# A minibinder against 3-ketoacyl-ACP reductase: design review

A proline set in a helix marks this site on bacterial 3-ketoacyl-ACP reductase, an enzyme of fatty acid synthesis. Around it lies a mostly helical surface of nonpolar side chains, lysines and arginines. The binder has 81 residues, and each trial makes one or more replacements in the running best. All structures and effects on binding are computed rather than measured, so they may be mistaken.

Target sequence: MIVITGASKGLGRAICNRLISKGINVFGLARNVDNIPFTSMRCDVSSYDDIKNVVRKLKTDGVKVIGLVNAAGIAAMNLAVTTPASVSQHIIQTNLLGTIYCCQQIAPLMLRNKTGSIINFSTIAVALGLKGESIYAASKAGVEGFTRAFAREMADFNIKVNCIAPGPINTHLLNGITTEQIEKIVSQQIIPKQFTPEAVSDLIEILFDARSSSLSGQILHIGGV

Starting binder: RLVNATFELQVNPKASQRVRLFNEPDPNKPGGLKIVVKGELDVGGRKITGEREFDNDDDMEYILDTIALWIVFVRKLAEKV

Structure prediction before any mutation:
Amino acid sequence: MIVITGASKGLGRAICNRLISKGINVFGLARNVDNIPFTSMRCDVSSYDDIKNVVRKLKTDGVKVIGLVNAAGIAAMNLAVTTPASVSQHIIQTNLLGTIYCCQQIAPLMLRNKTGSIINFSTIAVALGLKGESIYAASKAGVEGFTRAFAREMADFNIKVNCIAPGPINTHLLNGITTEQIEKIVSQQIIPKQFTPEAVSDLIEILFDARSSSLSGQILHIGGV
Amino acid sequence: RLVNATFELQVNPKASQRVRLFNEPDPNKPGGLKIVVKGELDVGGRKITGEREFDNDDDMEYILDTIALWIVFVRKLAEKV
């Protein structure tokens, strides 16, 4: 069973659909699960207690957890000096603390397996430093730093921890970004094209394959920087 | 459920480890309890600590597995001294 946050839409939903199509059992987490046609539970990743309830359910059901995909996140285009403090807090609480909370509480479920894989999400915005993305990029830079350090903590238990850093992907997270802004970002990628959820899903499959077991602590840039 | 346990180990001549599991009142559940886990590695007076709280009805295997992660971490730190 692979636990996937942000399962109701966007990359998280696409990852769920891909893994299911490959015969892999998924446990989807989302703030709203009404439209999820597979095993799921309501969870706001910014709530430590919501994740605690997820862990309790997984233990009660006897679920063997072999993976975690922290795909939940929010993006925002804001000028930092005119961003309400509550918006800044919400971005940090969802993107950074939400990833940390899921890792803290779900990683122990993989201990007895002596194998596991955790995949976090960053963004090309960390590498590029784009106007209007300062708070979002700060949250994802924190995810990158956490990924590297946590990978070392989990190495003793044969649990891999990696991070995928995509450029603009055609999902709901692109709402509020203009076509011109997308094209400018894409032109700075080593492979200068806008990738799709399929590229992310391909890398997810690779990172769960035993042949990638030598990869941990990596920040993997789709399209390259 | 009621929990009161202390585990102590002298890891090497300079480093000692202690883990405590015990109940406290749960401020979010009037009349209820929570389980608190506190770990300490003492290396010549320098202390590395860990702490985590659980609901009183949380799975004990999960609690012990969480503790095991911390124990392995601090034992490896103690080996470097």

In the starting model, the binder's Arg52, on its fourth strand, reaches target Tyr48. An acidic binder loop, carrying Asp55, Asp57, Asp58 and Asp59, faces target Lys52, Arg56 and Lys59. The binder's helix then runs across the target's proline, Pro108, and past Leu111 and Arg112 toward Asp156 and Phe157.

## The acidic loop and its flanks

Trial 1 makes the loop replacement D58E and is predicted to be harmless, with no real gain. Binder Asp58 forms a salt bridge with target Arg56, whereas the longer glutamate only grazes target Lys52 and Arg56. That bridge therefore seems to contribute little. The starting design remains the running best.

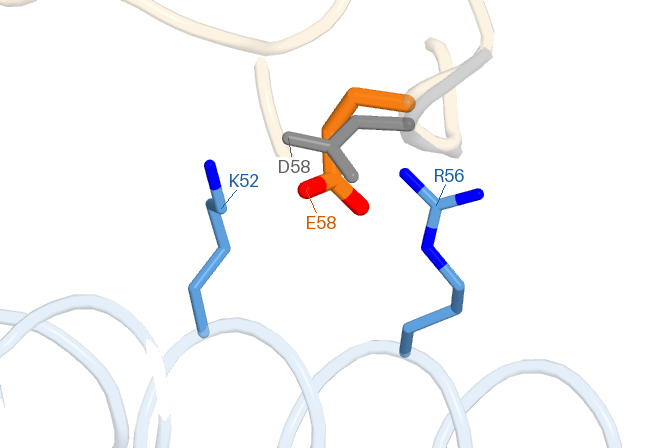
D58E beside target Lys52 and Arg56, with the old side chain in gray, the new one in orange and target residues in blue. Dashes in these pictures mark polar contacts in a single prediction; the description keeps to bonds found in a majority of the models.

Trial 2 pairs D57S in the loop with D65F in the helix, and computed binding goes down sharply. Binder Asp57 normally pairs with target Arg56, while binder Asp65 rests against target Leu111 and forms a salt bridge with Arg112. The variant cannot be placed reliably on the target, so its contacts are unknown. Removing acids that face arginines is a plausible cause, but the effects of the two replacements cannot be separated.

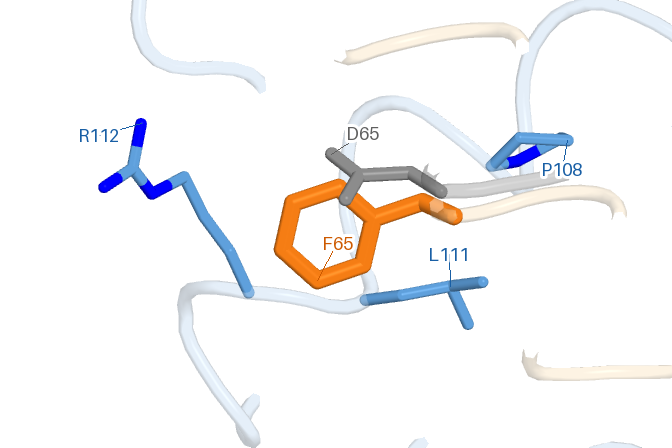
D65F with target Pro108, Leu111 and Arg112.

Trial 3, R52E on the fourth strand with D55Q in the loop, is predicted to be very harmful. Binder Arg52 hydrogen-bonds to target Tyr48 and the backbone of Gln104, and lies against Gln105. Binder Asp55 makes salt bridges to target Lys52 and Arg56. Glutamate cannot donate hydrogen bonds as arginine does, and glutamine has no charge, so either replacement could be costly. There is no dependable model of the complex to check this against.

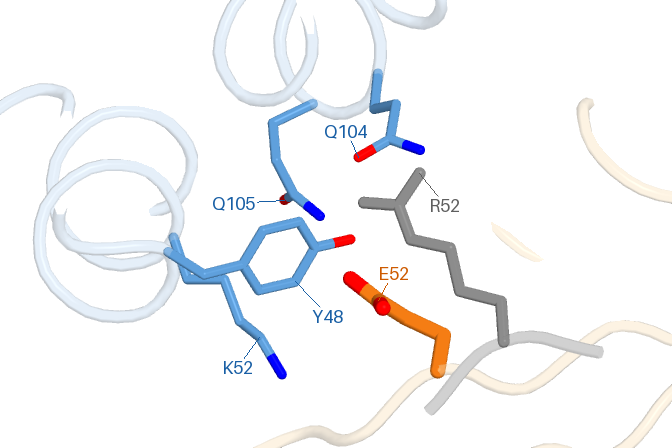
R52E among target Tyr48, Lys52, Gln104 and Gln105.

With D58F in trial 4, computed binding goes up. The binder gives up this position's salt bridge to target Arg56, and the new ring settles against target Lys52, Val55 and Arg56. Lysine and arginine carry their charges at the ends of long hydrocarbon stems, which together with a valine can form a nonpolar patch. Covering that patch appears to be worth more than the charge pair. Phe58 joins the running best.

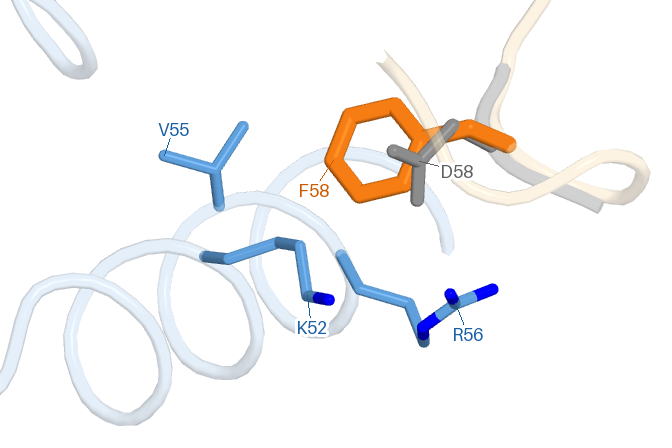
D58F with target Lys52, Val55 and Arg56.

## The helix over target Pro108 and the adjoining loop

Trial 5 puts T66V and L69M into the helix, and the pair is predicted to be very helpful. Binder Thr66 hardly reaches target Pro108, but valine, with a methyl in place of the hydroxyl, sits against its ring. Binder Met69 keeps the leucine's contacts with target Pro108, Leu111 and Phe157 and extends to Met154. Fuller nonpolar packing probably explains the gain, although neither replacement is tested alone. Both are carried forward.

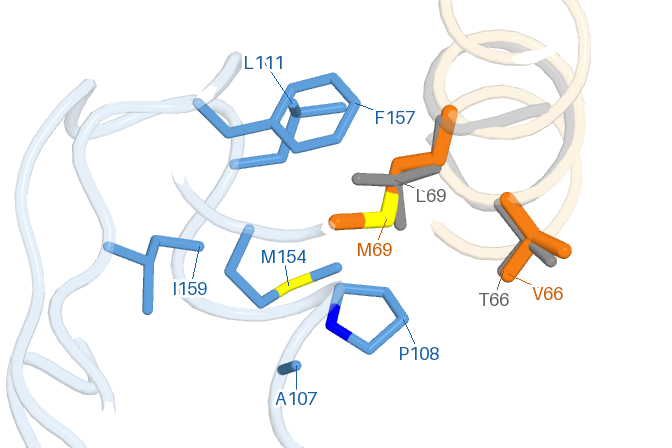
T66V and L69M with target Ala107, Pro108, Leu111, Met154, Phe157 and Ile159.

Trial 6 combines D57N, F58L, E61A and K76G, and computed binding goes far down. In the running best, binder Asp57 pairs with target Arg56, binder Glu61 with target Lys59 and Arg112, and binder Lys76 with target Asp156. The variant removes those charges, shrinks the side chain covering target Val55 and puts a flexible glycine in the helix. It yields no trustworthy bound arrangement, and the loss cannot be assigned to any single replacement.

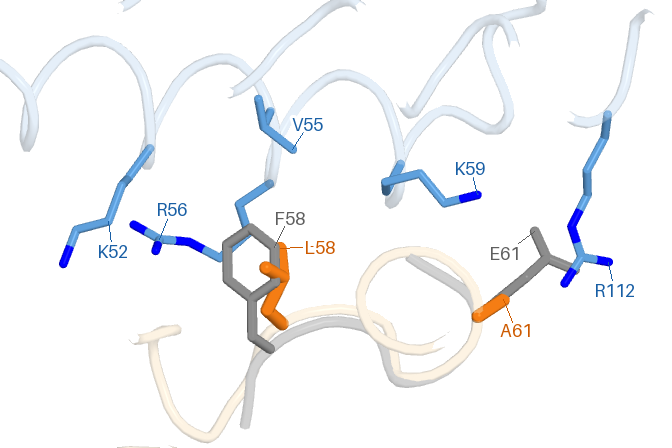
F58L and E61A with target Lys52, Val55, Arg56, Lys59 and Arg112.

F58D, in trial 7, restores the loop's starting aspartate and is predicted to be harmful. The salt bridge to target Arg56 returns, while the ring's packing against target Lys52, Val55 and Arg56 disappears. This mirrors trial 4 and indicates that the preference for phenylalanine holds with the altered helix. The trial 5 design stays the running best.

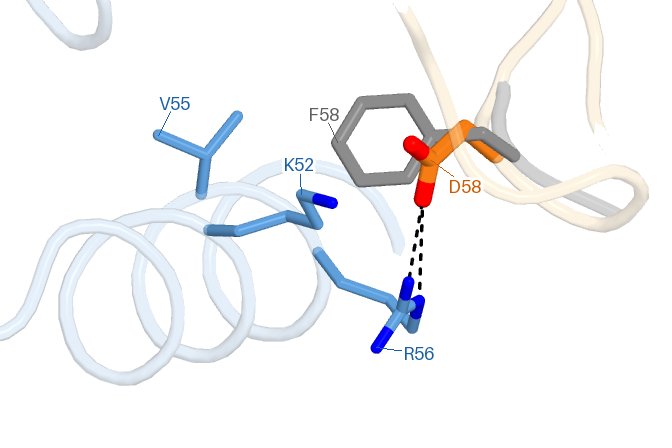
F58D beside target Lys52, Val55 and Arg56.

## The strands and the edge of the helix

Trial 8 makes L41A on the binder's third strand, and computed binding is essentially unchanged. Neither side chain has a lasting contact with the target. Elsewhere, binder Lys76 loses its salt bridge to target Asp156, which suggests that this pairing is dispensable. The replacement is not adopted from this trial.

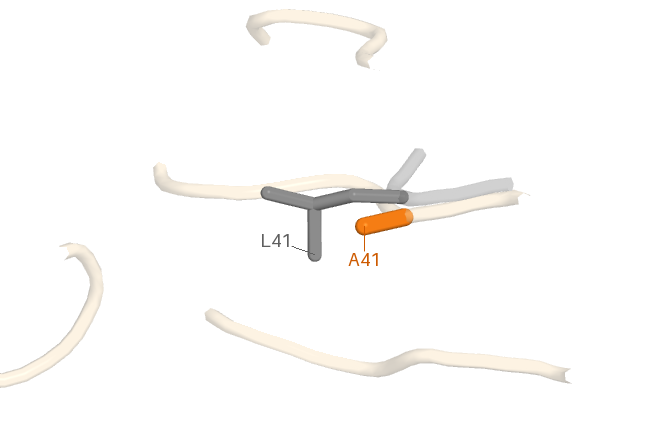
L41A, with no target residue near enough to draw.

In trial 9, R1M at the binder's amino terminus and N4D on its first strand are predicted to be harmless but no help. Neither position engages the target before or after. The binder becomes more negative overall, so the flat result suggests that charge away from the contact surface does little, even against a basic site. The running best is unchanged.

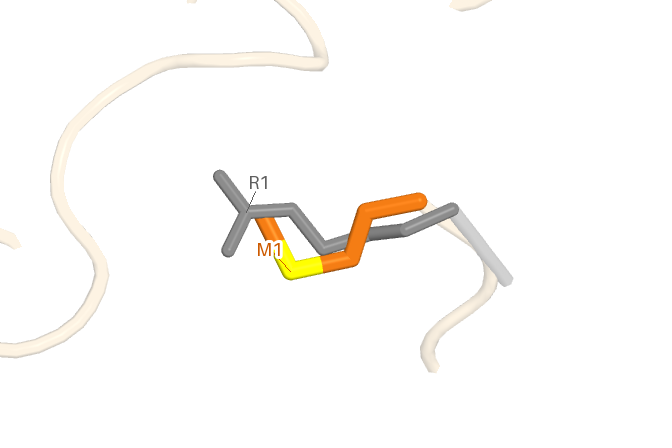
R1M, with no target residue within drawing range.

Trial 10 brings together L9E and L41A in the strands with A68Y and W70Y in the helix, and computed binding goes up. Binder Ala68 only brushes target Leu111, whereas the larger tyrosine lies against it. Binder positions 9, 41 and 70 make no persistent target contact in either form. Target Asp156 meanwhile loses its packing with binder Val72 and its salt bridge with binder Lys76.

Binder Tyr68 offers the most visible explanation, particularly as L41A alone makes no difference. It is not isolated, however, and the other replacements could act through the binder's fold. All four enter the running best.

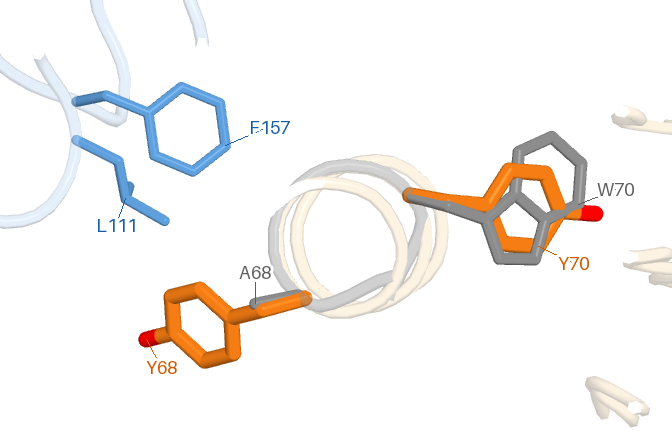
A68Y and W70Y with target Leu111 and Phe157.

V3I, in trial 11, leaves computed binding about level. The replacement adds one carbon to a side chain on the binder's first strand, where neither valine nor isoleucine holds a contact with the target. The running best keeps its valine.

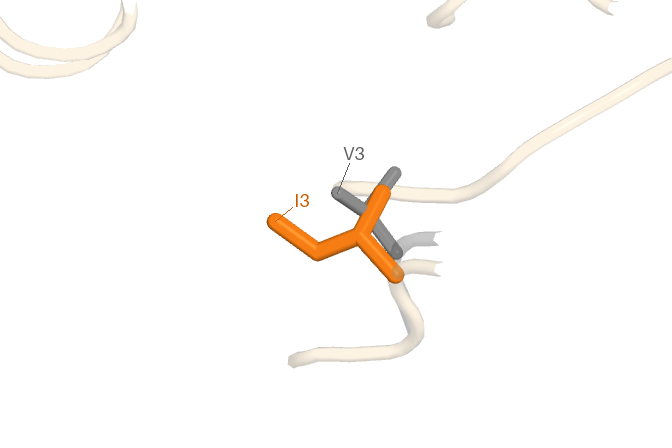
V3I, with no target residue close enough to appear.

## The loop and helix facing target Val55 and Arg112

Trial 12 makes F58T, E61D, Y62Q and V66L, a set predicted to be very harmful. Binder Thr58 no longer engages the target. The shorter Asp61 still touches target Arg112 but lacks the glutamate's salt bridges to Lys59 and Arg112. Binder Tyr62 lies across target Val55, Lys59, Pro108 and Leu109 and hydrogen-bonds to the backbone of Gln105, while glutamine retains only the Lys59 contact.

Binder Leu66, although larger than valine, loses touch with target Pro108. The middle of the interface thins out at several places at once, so the cost of each replacement is unknown. None is kept.

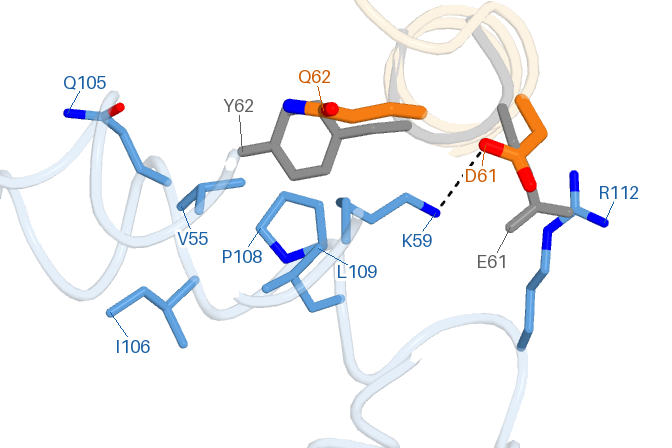
Y62Q and E61D with target Val55, Lys59, Gln105, Ile106, Pro108, Leu109 and Arg112.

Trial 13 changes the helix by D65T alone, and computed binding goes down. Threonine keeps the contact with target Leu111 and adds Pro108, but it loses both the packing and the salt bridge with target Arg112. Binder Glu61 also stops resting against that arginine. The aspartate may help hold the arginine where both binder acids can use it, and it stays in the running best.

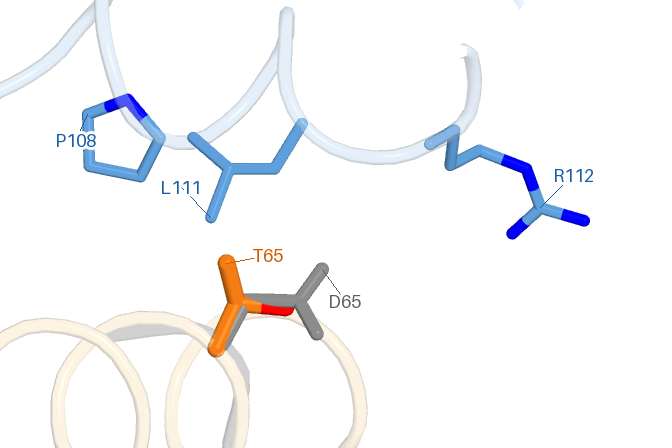
D65T beside target Pro108, Leu111 and Arg112.

A41G on the third strand and F58Q in the loop make up trial 14, which is predicted to be harmful. Binder position 41 has no stable target contact either way. Glutamine merely skims target Val55, where phenylalanine covers Lys52, Val55 and Arg56. Lost packing is the likely cause, though glycine could also loosen the strand.

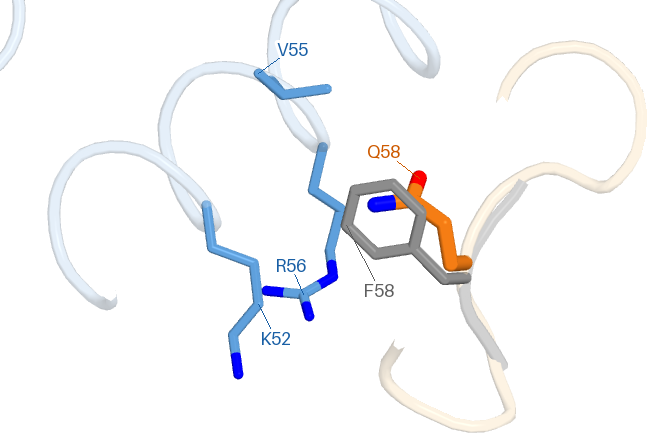
F58Q with target Lys52, Val55 and Arg56.

Trial 15 couples F58Q with T49E on the fourth strand, and computed binding again goes down. Neither threonine nor glutamate at binder position 49 engages the target, and Gln58 once more makes only a glancing contact with target Val55. A similar outcome with a different partner points toward the shared loss of the ring. Neither glutamine variant is carried forward.

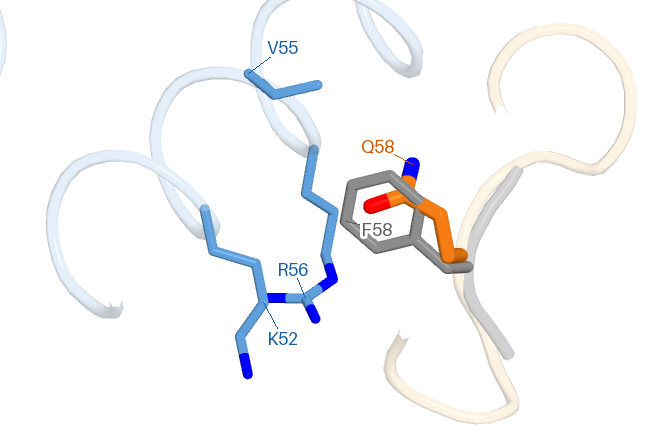
F58Q as modelled in trial 15, beside target Lys52, Val55 and Arg56.

In trial 16, F58K by itself is predicted to be harmful. The lysine scarcely meets target Lys52 and Val55, and the contact with Arg56 is gone. A flexible chain appears to be a poor substitute for a broad ring, and its positive charge may also be repelled by this basic stretch of the target. The binder keeps Phe58.

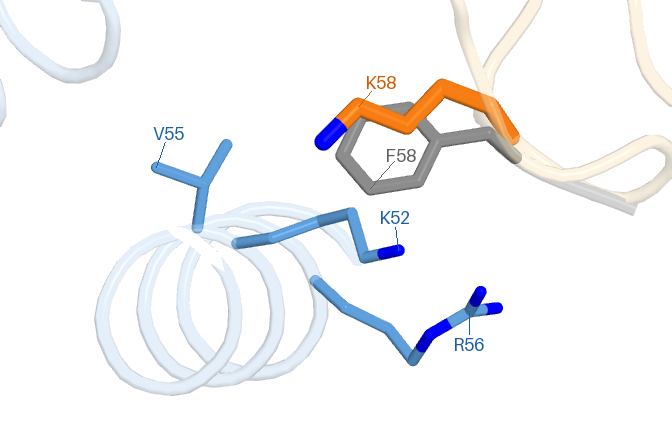
F58K with target Lys52, Val55 and Arg56.

Trial 17 places D65L in the helix, and computed binding goes down. Leucine fits against target Pro108, Leu111 and Arg112 but cannot form the aspartate's salt bridge. As with threonine, added contact with the proline does not seem to repay the loss of the charge pair. The same kind of exchange, an acid for a hydrophobic residue, thus has opposite predicted effects at binder positions 58 and 65.

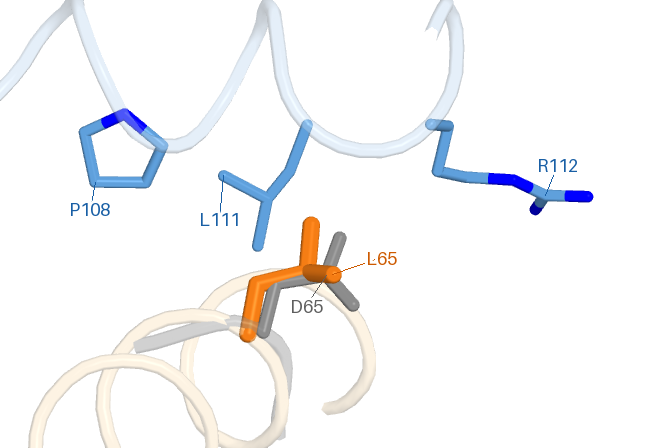
D65L with target Pro108, Leu111 and Arg112.

## The whole interface

The best design overall is that of trial 10. It differs from the start by L9E, L41A, D58F, T66V, A68Y, L69M and W70Y. Its computed binding is far above that of the start, and its interface is modelled with confidence.

Final binder: RLVNATFEEQVNPKASQRVRLFNEPDPNKPGGLKIVVKGEADVGGRKITGEREFDNDFDMEYILDVIYMYIVFVRKLAEKV

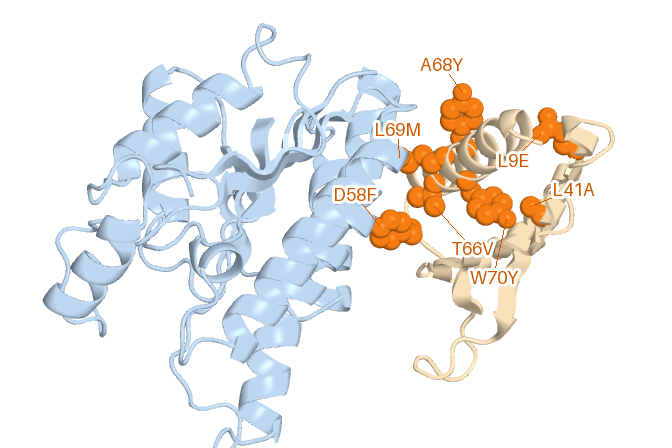
The whole final complex, with the target in pale blue, the binder in pale orange and side chains that differ from the start as orange spheres.

The predictions favor a binder that covers the target's nonpolar surface while keeping acids beside its basic side chains. At binder position 58, phenylalanine is the best residue tried, lying over target Val55 and the neighbouring Lys52 and Arg56. On the binder's helix, Val66 and Met69 are favored as a pair, with valine on target Pro108 and methionine reaching Leu111, Met154 and Phe157. Binder Tyr62 spans the middle of the site and Tyr68 covers target Leu111, although the support for each comes from combined replacements.

Among the charges, the clearest predicted preference is for binder Asp65 opposite target Arg112. Binder Asp55, Asp57 and Glu61 also meet basic target residues, and binder Arg52 hydrogen-bonds to target Tyr48. These look worth keeping, though they are only changed in groups, and binder Asp59, which pairs with target Lys59, is untested. The replacements tried at binder positions 1, 3 and 4 appear to matter little, as do L41A and the salt bridge to target Asp156. The predictions argue against charged or polar side chains at binder position 58, against trading the acid at 65 for extra packing, and against stripping several charged or aromatic contacts from the loop and helix at once.